Reshaping a minibinder against a DsrE/DsrF-like protein

The starting design was a 93-residue minibinder that laid its second and third helices against a DsrE/DsrF-like family protein from the Asgard group. No experiment stands behind the structures or binding outcomes described here; all are predictions.

Target sequence: MRKQLFVLFNFNKGIFTHILLNVLDLAEKGYEAGVIFESEACKFVKEFEGKKFKKFEQVKEKKLIYAVCEVCAKSMNALDSARRQGLPINGELSGHPPLRSWIKLDYDVMLI

Starting binder sequence: GAAILAEMARRLYGGFKTADEAVDFASDLAKQIERQLAEVEPGSDDARELERLDDDVDDIKTAFLLNQDLGSPPAQRAYRRLVRVFERFLALQ

Predicted complex (target, then binder):
Amino acid sequence: MRKQLFVLFNFNKGIFTHILLNVLDLAEKGYEAGVIFESEACKFVKEFEGKKFKKFEQVKEKKLIYAVCEVCAKSMNALDSARRQGLPINGELSGHPPLRSWIKLDYDVMLI
Amino acid sequence: GAAILAEMARRLYGGFKTADEAVDFASDLAKQIERQLAEVEPGSDDARELERLDDDVDDIKTAFLLNQDLGSPPAQRAYRRLVRVFERFLALQ
């Protein structure tokens, strides 16, 4: 069965929302699917903290956020927010989450 | 309280300048719905209506997040739906 990883770089609310919708749909249909927050998109972690947006809350509850980039979240003032939300902060590759673990597991990786 | 709902009515009927303002309003409405849902009898008709309103608010947030141009037809439809959801919520007060 195909496995999908979305790596979100762009701080675009439309793209963000489409990713949430598809990650949830894929997971509900029995696919392995997740999202990594990178670069400026790390701002979404802080922006939606405590906002009661169910789609974001469901993605968190189902553990579909595979990583939040440590260095990028720090630069975007979202690192403390990611910690408060118990999200998986990863900086193993020079402060960024490596993609190799997912590639090894045969994930299709989409950088957006 | 009644003062909070009056303030929310002014925000809603005054219109939004940005999609972010609409999303913020929808978030505040969701908080009010959830507060009242905690106060009503589980499984009651009021609880069921509040749950439907909560789901409707989330769909409306999704619509504004997907349609940042408030002049676009989808955003205008989302705004009209938000008005109806707010009025349904007021009817339960």
């Amino acid at each position: 069965m195909r496995k999908q990883l979305f790596v979100l770089f762009n701080f675009n609310k439309g793209i963000f929302t489409h990713i949430l919708l598809n990650v949830l749909d894929l997971a509900e249909k029995g696919y392995e699917a997740g999202v990594i927050f990178e670069s400026e998109a790390c701002k979404f972690v802080k922006e939606f903290e405590g906002k009661k947006f169910k789609k974001f809350e469901q993605v968190k509850e189902k553990k579909l956020i595979y990583a939040v980039c440590e260095v990028c979240a720090k630069s975007m003032n979202a690192l403390d927010s990611a910690r408060r939300q118990g999200l998986p902060i990863n900086g193993e590759l020079s402060g960024h989450p490596p993609l190799r673990s997912w590639i090894k597991l045969d994930y299709d990786v989409m950088l957006i | 309280g009644a003062a909070i709902l009056a303030e929310m009515a002014r925000r809603l009927y005054g219109g939004f300048k940005t999609a972010d303002e609409a999303v913020d309003f929808a978030s505040d409405l969701a908080k009010q719905i959830e507060r009242q849902l905690a106060e009503v009898e589980p499984g009651s008709d009021d609880a069921r209506e509040l749950e439907r309103l909560d789901d409707d608010v989330d769909d409306i947030k999704t619509a504004f997040l997907l349609n940042q141009d408030l002049g676009s037809p989808p955003a205008q439809r989302a705004y009209r739906r938000l008005v109806r959801v707010f009025e349904r919520f007021l009817a339960l007060q």

The binder's second helix reached the target's Lys13 through Asp20, and the target's loop at Lys51 and Lys52 through Ser27, Lys31 and Glu34. On its third helix, Asp54, Asp55, Asp58 and Asp59 formed salt bridges with the target's Lys54 or Lys55, while Lys61, Thr62, Leu65 and Leu66 covered a surface that included Thr17, His18, Leu21, Phe48 and Phe53. Each variant was compared with the working design, the best found up to that point.

The thing to know about Leu65Pro/Gln68Pro is that it weakened the predicted interaction. The binder's Leu65 had rested against the target's Lys13, Thr17, Phe48 and Phe53, and Gln68, in the following loop, had touched Lys13. The variant could not be placed reliably. Proline disrupts helices, a plausible cause at position 65, but the replacements were not separated.

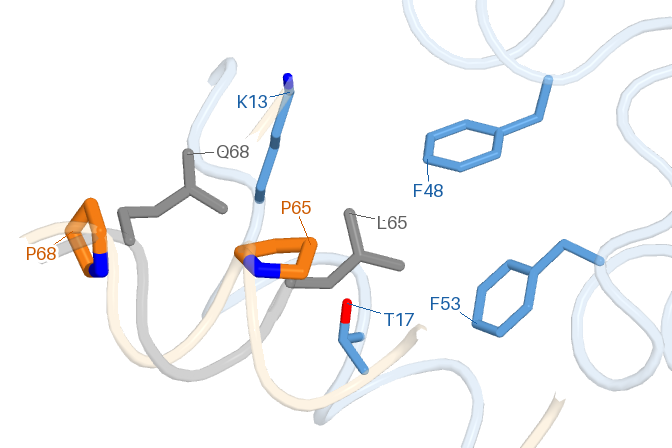
Leu65Pro/Gln68Pro is laid onto the earlier pose near Lys13, Thr17, Phe48 and Phe53, with old side chains gray, new ones orange and target residues blue. Throughout, dashed lines are the polar contacts of just the one model drawn; the text follows the consensus of the predictions, so the two can differ.

Leu65Met alone likely disfavored complex formation. Methionine is nonpolar like leucine, but longer and more flexible. Its position on the target remained uncertain, so no contacts could explain the loss.

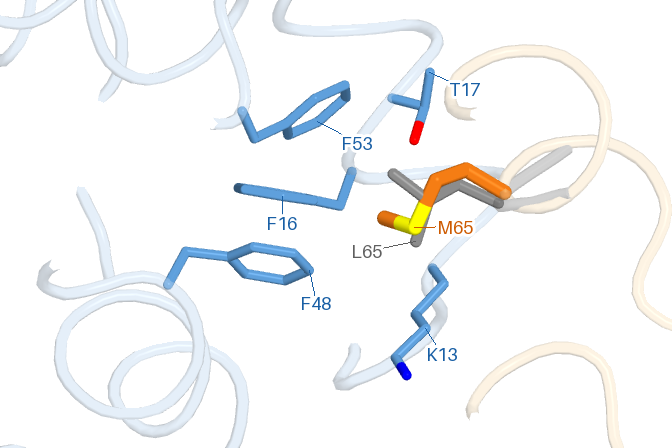
Leu65Met is shown with the target's Lys13, Phe16, Thr17, Phe48 and Phe53.

For Leu65Pro/Leu66Phe, the bottom line was poorer predicted binding. The binder's Leu66 had lain against the target's Thr17 and His18. Again no dependable pose emerged, and either the helical proline or the bulky ring could have been responsible.

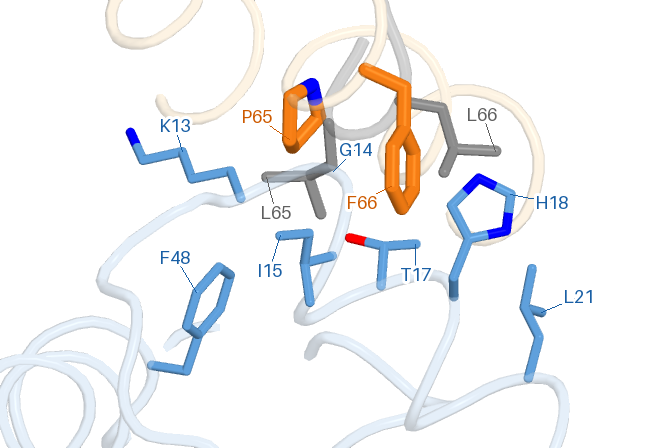
Leu65Pro/Leu66Phe is laid onto the earlier pose near the target's Lys13, Thr17, His18 and Phe48.

The binder bearing Lys61Ile far outperformed the working design in predicted binding and took its place. Lys61 had touched the target's Phe53 and hydrogen-bonded to the backbone of Lys51 and Lys52; isoleucine kept only the Phe53 contact. On the binder's second helix, Asp24 gained a salt bridge to Lys51, Ala30 met Lys52, and Ser27 moved its hydrogen bond from the backbone of Lys51 to that of Lys52. A nonpolar side chain probably suited the aromatic ring, while also removing a positive charge beside a lysine-rich loop.

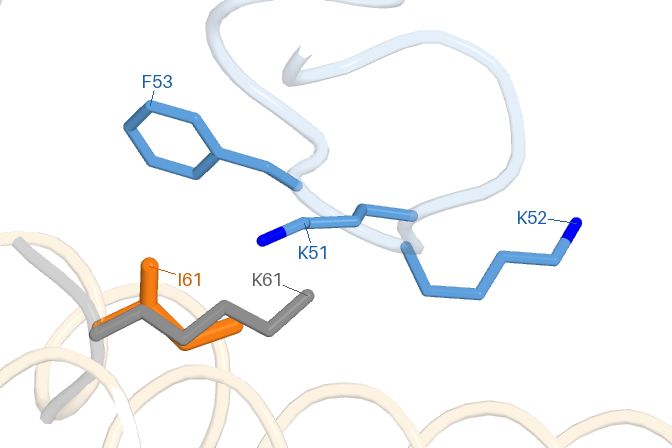
Lys61Ile is shown with the target's Lys51, Lys52 and Phe53.

With Ser27Leu/Lys31Asp, the modelled hold on the target was essentially unchanged, and the pair was not kept. These second-helix residues gave up hydrogen bonds to the target's backbone at Lys52 and Gly50, and the Asp24 salt bridge disappeared. Leu27 instead lay against Lys51, Lys52 and Phe53, and Asp31 still touched Lys52, so added packing may have offset the polar losses.

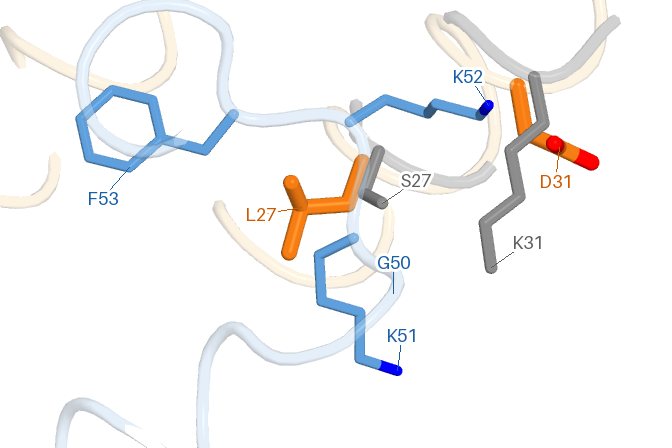
Ser27Leu/Lys31Asp is shown with the target's Gly50, Lys51, Lys52 and Phe53.

Leu66Glu was predicted to weaken the interaction. Leucine had covered the target's Gly14, Thr17 and His18, whereas glutamate offered only a hydrogen bond to Thr17, and the binder's Thr62 lost touch with Leu21. The polar bond apparently could not repay the lost nonpolar contact.

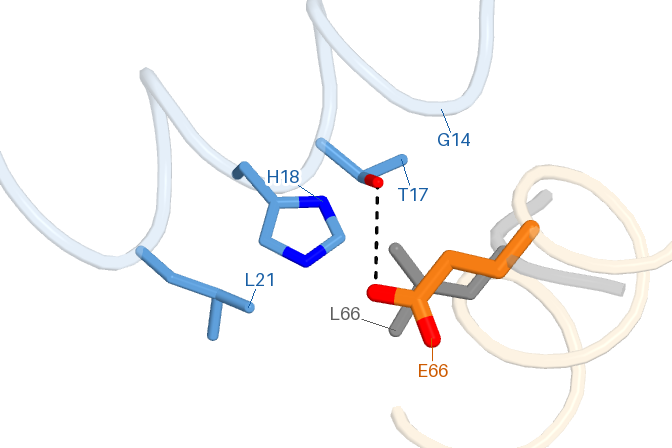
Leu66Glu is shown with the target's Gly14, Thr17, His18 and Leu21.

Leu65Met, now in the Ile61 background, likely left complex formation unaffected and was not adopted. Methionine kept leucine's partners and reached the target's Phe16, but the binder's Asp58 and Thr62 lost contact with Phe53 and Leu21, respectively. The improved interface may have tolerated a replacement that the starting one could not.

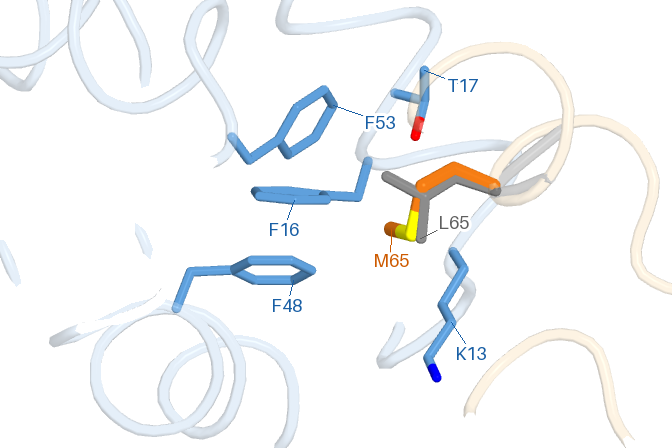
Leu65Met is shown with the target's Lys13, Phe16, Thr17, Phe48 and Phe53.

The verdict on Leu65Phe/Leu66Lys was much poorer predicted binding. Both leucines had nestled against the target helix carrying Lys13 and Thr17, and without them no trustworthy pose was found. Added bulk at 65, charge at 66, or both may have been to blame.

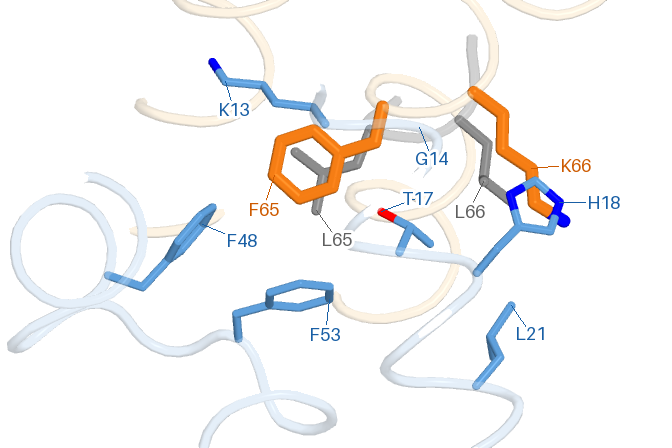
Leu65Phe/Leu66Lys is shown with the target's Lys13, Thr17, His18, Phe48 and Phe53.

The binder bearing Asp58Glu/Thr62Ile was computed to outperform the working design, and both replacements were carried forward. Glu58 preserved aspartate's contacts with the target's Phe53 and Lys54 and its hydrogen bonds to the backbone of Lys54 and Lys55, although salt bridges from positions 58 and 59 to Lys55 vanished. Ile62 gave up threonine's Leu21 contact and hydrogen bond to Lys55, but stayed against Lys55 and reached Thr17 and Phe53. Fuller nonpolar cover around Phe53 may have helped, though this variant could not divide the credit.

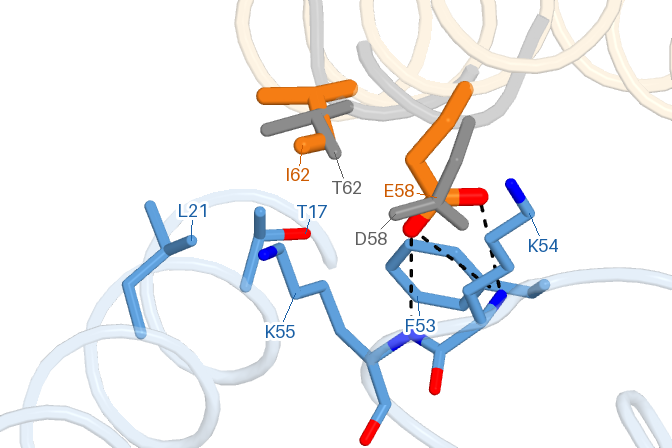
Asp58Glu/Thr62Ile is shown with the target's Thr17, Leu21, Phe53, Lys54 and Lys55.

With Ile61Met, the predicted grip stayed about the same, and isoleucine was retained. Methionine still met the target's Phe53 and added Lys52, while the binder's Ser27 stopped resting against Lys52. Nonpolar character seemed to matter more here than exact shape.

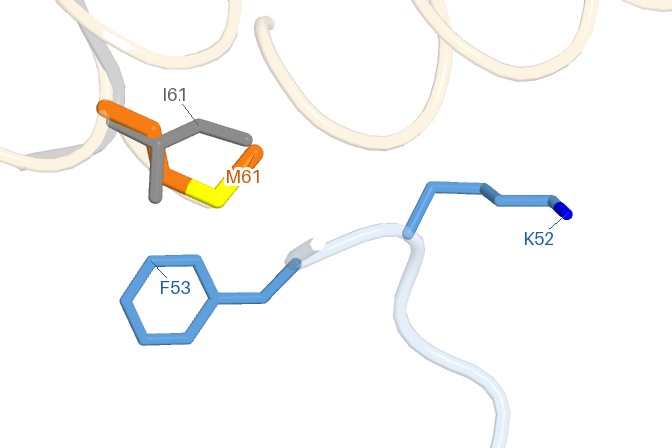
Ile61Met is shown with the target's Lys52 and Phe53.

Lys31Ile/Leu65Asn greatly weakened the modelled interaction. Ile31 still touched the target's Lys52 but lacked the hydrogen bond to Gly50. Asn65 stayed beside Lys13 and hydrogen-bonded to Thr17, abandoning Phe48 and Phe53, and the binder's Ile62 also left Phe53. Uncovering these rings was a plausible cause, although position 31 may have contributed.

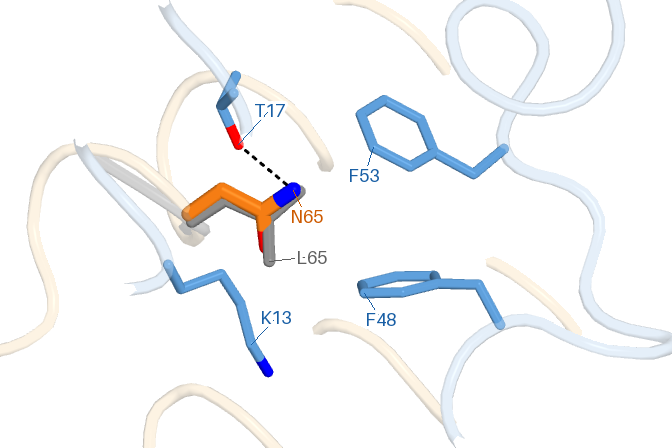
Leu65Asn is shown with the target's Lys13, Thr17, Phe48 and Phe53.

Ile62Arg likely disfavored complex formation to a large degree. Isoleucine had fitted among the target's Thr17, Phe53 and Lys55, and the variant had no reliable placement. A long, positive side chain presumably suited neither the ring nor the neighboring lysine.

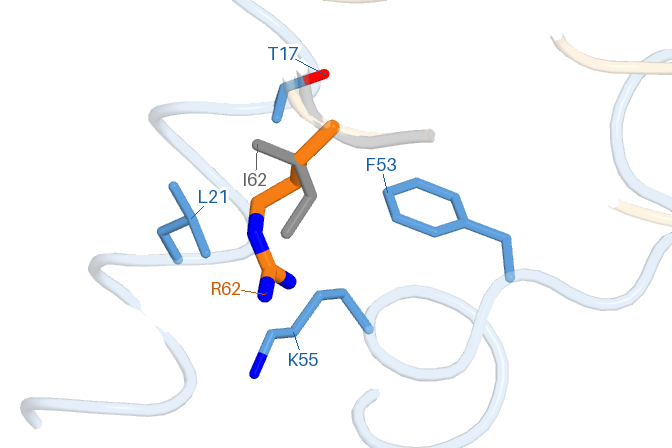
Ile62Arg is laid onto the earlier pose near the target's Thr17, Leu21, Phe53 and Lys55.

For Glu58Val/Leu66Met, the result was far poorer predicted binding. Valine touched the target's Lys54 and Lys55 but lost Phe53 and could not reproduce glutamate's hydrogen bonds to the backbone. Met66 kept Thr17 and His18 but lost Gly14, and the binder's Ser27 came away from Lys52. The missing hydrogen bonds may have mattered, but neither replacement was tested alone.

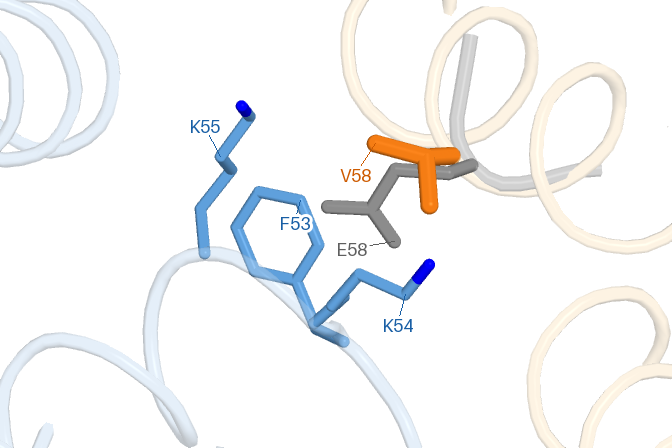
Glu58Val is shown with the target's Phe53, Lys54 and Lys55.

The binder bearing Leu65Met, this time alongside Glu58 and Ile62, performed like the working design in the prediction, and leucine stayed. Methionine added the target's Phe16 and Thr17 to leucine's partners, while the binder's Ile62 lost Phe53. Contact seemed to be redistributed without net benefit.

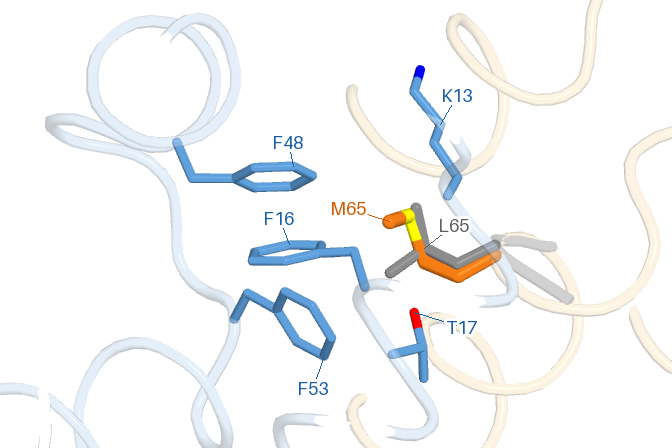
Leu65Met is shown with the target's Lys13, Phe16, Thr17, Phe48 and Phe53.

With Ser27Leu/Gln68Met, the computed hold was about the same, and neither replacement was kept. Leu27 exchanged serine's hydrogen bond to the target's Lys52 for contact with Phe53, and Met68 touched Lys13 as glutamine had. The binder's Leu65 gained a backbone hydrogen bond to Gly14, while Asp24 lost its salt bridge. These changes appeared to balance.

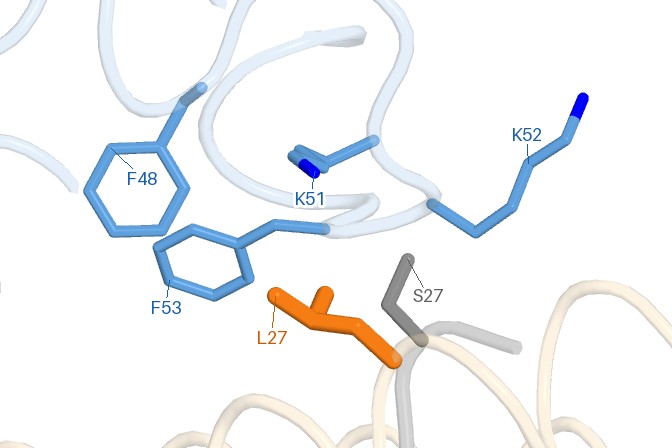
Ser27Leu is shown with the target's Phe48, Lys51, Lys52 and Phe53.

The reversion Glu58Asp weakened the predicted interaction. Aspartate regained a salt bridge to the target's Lys55 but lost the hydrogen bond to that residue's backbone, and the binder's Ser27 no longer rested against Lys52. Glutamate thus contributed in its own right, perhaps because its extra reach served the backbone better with Ile62 present.

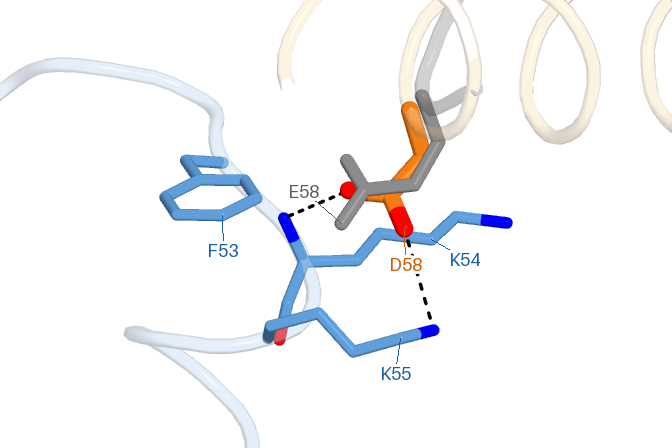
Glu58Asp is shown with the target's Phe53, Lys54 and Lys55.

Leu65Phe alone likely disfavored complex formation strongly. Phenylalanine touched the target's Lys13, Phe48 and Phe53 just as leucine had, so the contacts did not explain the loss. The rigid ring may have been too bulky for the site.

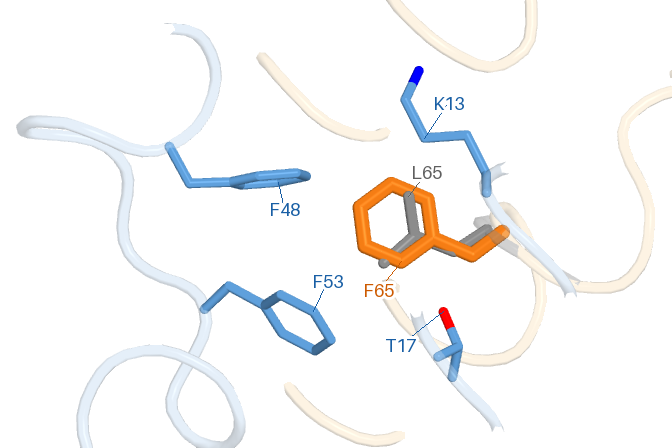
Leu65Phe is shown with the target's Lys13, Thr17, Phe48 and Phe53.

The best design overall carried Asp58Glu/Lys61Ile/Thr62Ile. It had a confidently modelled interface and was predicted to bind far better than the starting design.

Final binder sequence: GAAILAEMARRLYGGFKTADEAVDFASDLAKQIERQLAEVEPGSDDARELERLDDDVEDIIIAFLLNQDLGSPPAQRAYRRLVRVFERFLALQ

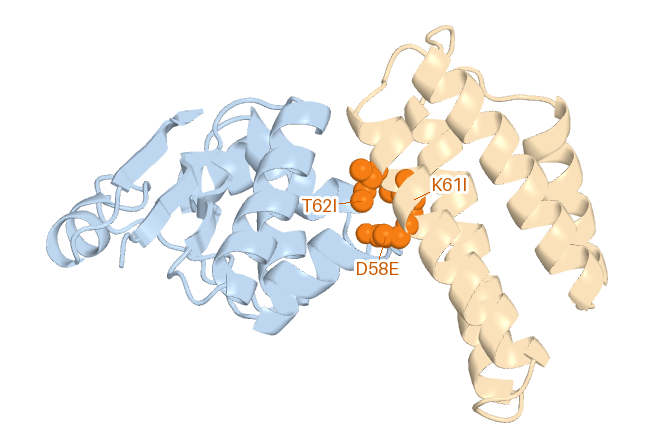
The whole final complex is shown with the target pale blue, the binder pale orange and the side chains that differ from the start as orange spheres.

For this target, the predictions favor a nonpolar face on the binder's third helix, centered on the target's Phe53. They favor isoleucine or methionine at binder position 61, isoleucine at 62, leucine at 65 against Phe48 and Phe53, and leucine at 66 over Gly14, Thr17 and His18. Beside that face, they favor glutamate at 58, hydrogen-bonded to the backbone of Lys54 and Lys55. The binder's Asp20, Asp24, Glu34, Asp54 and Asp55 supply surrounding salt bridges to target lysines, though none was itself varied, and positions 27, 31 and 68 appear more tolerant. The predictions argue against positive charge at 61 or 62, glutamate at 66 and phenylalanine at 65, and, less directly, against proline or asparagine at 65.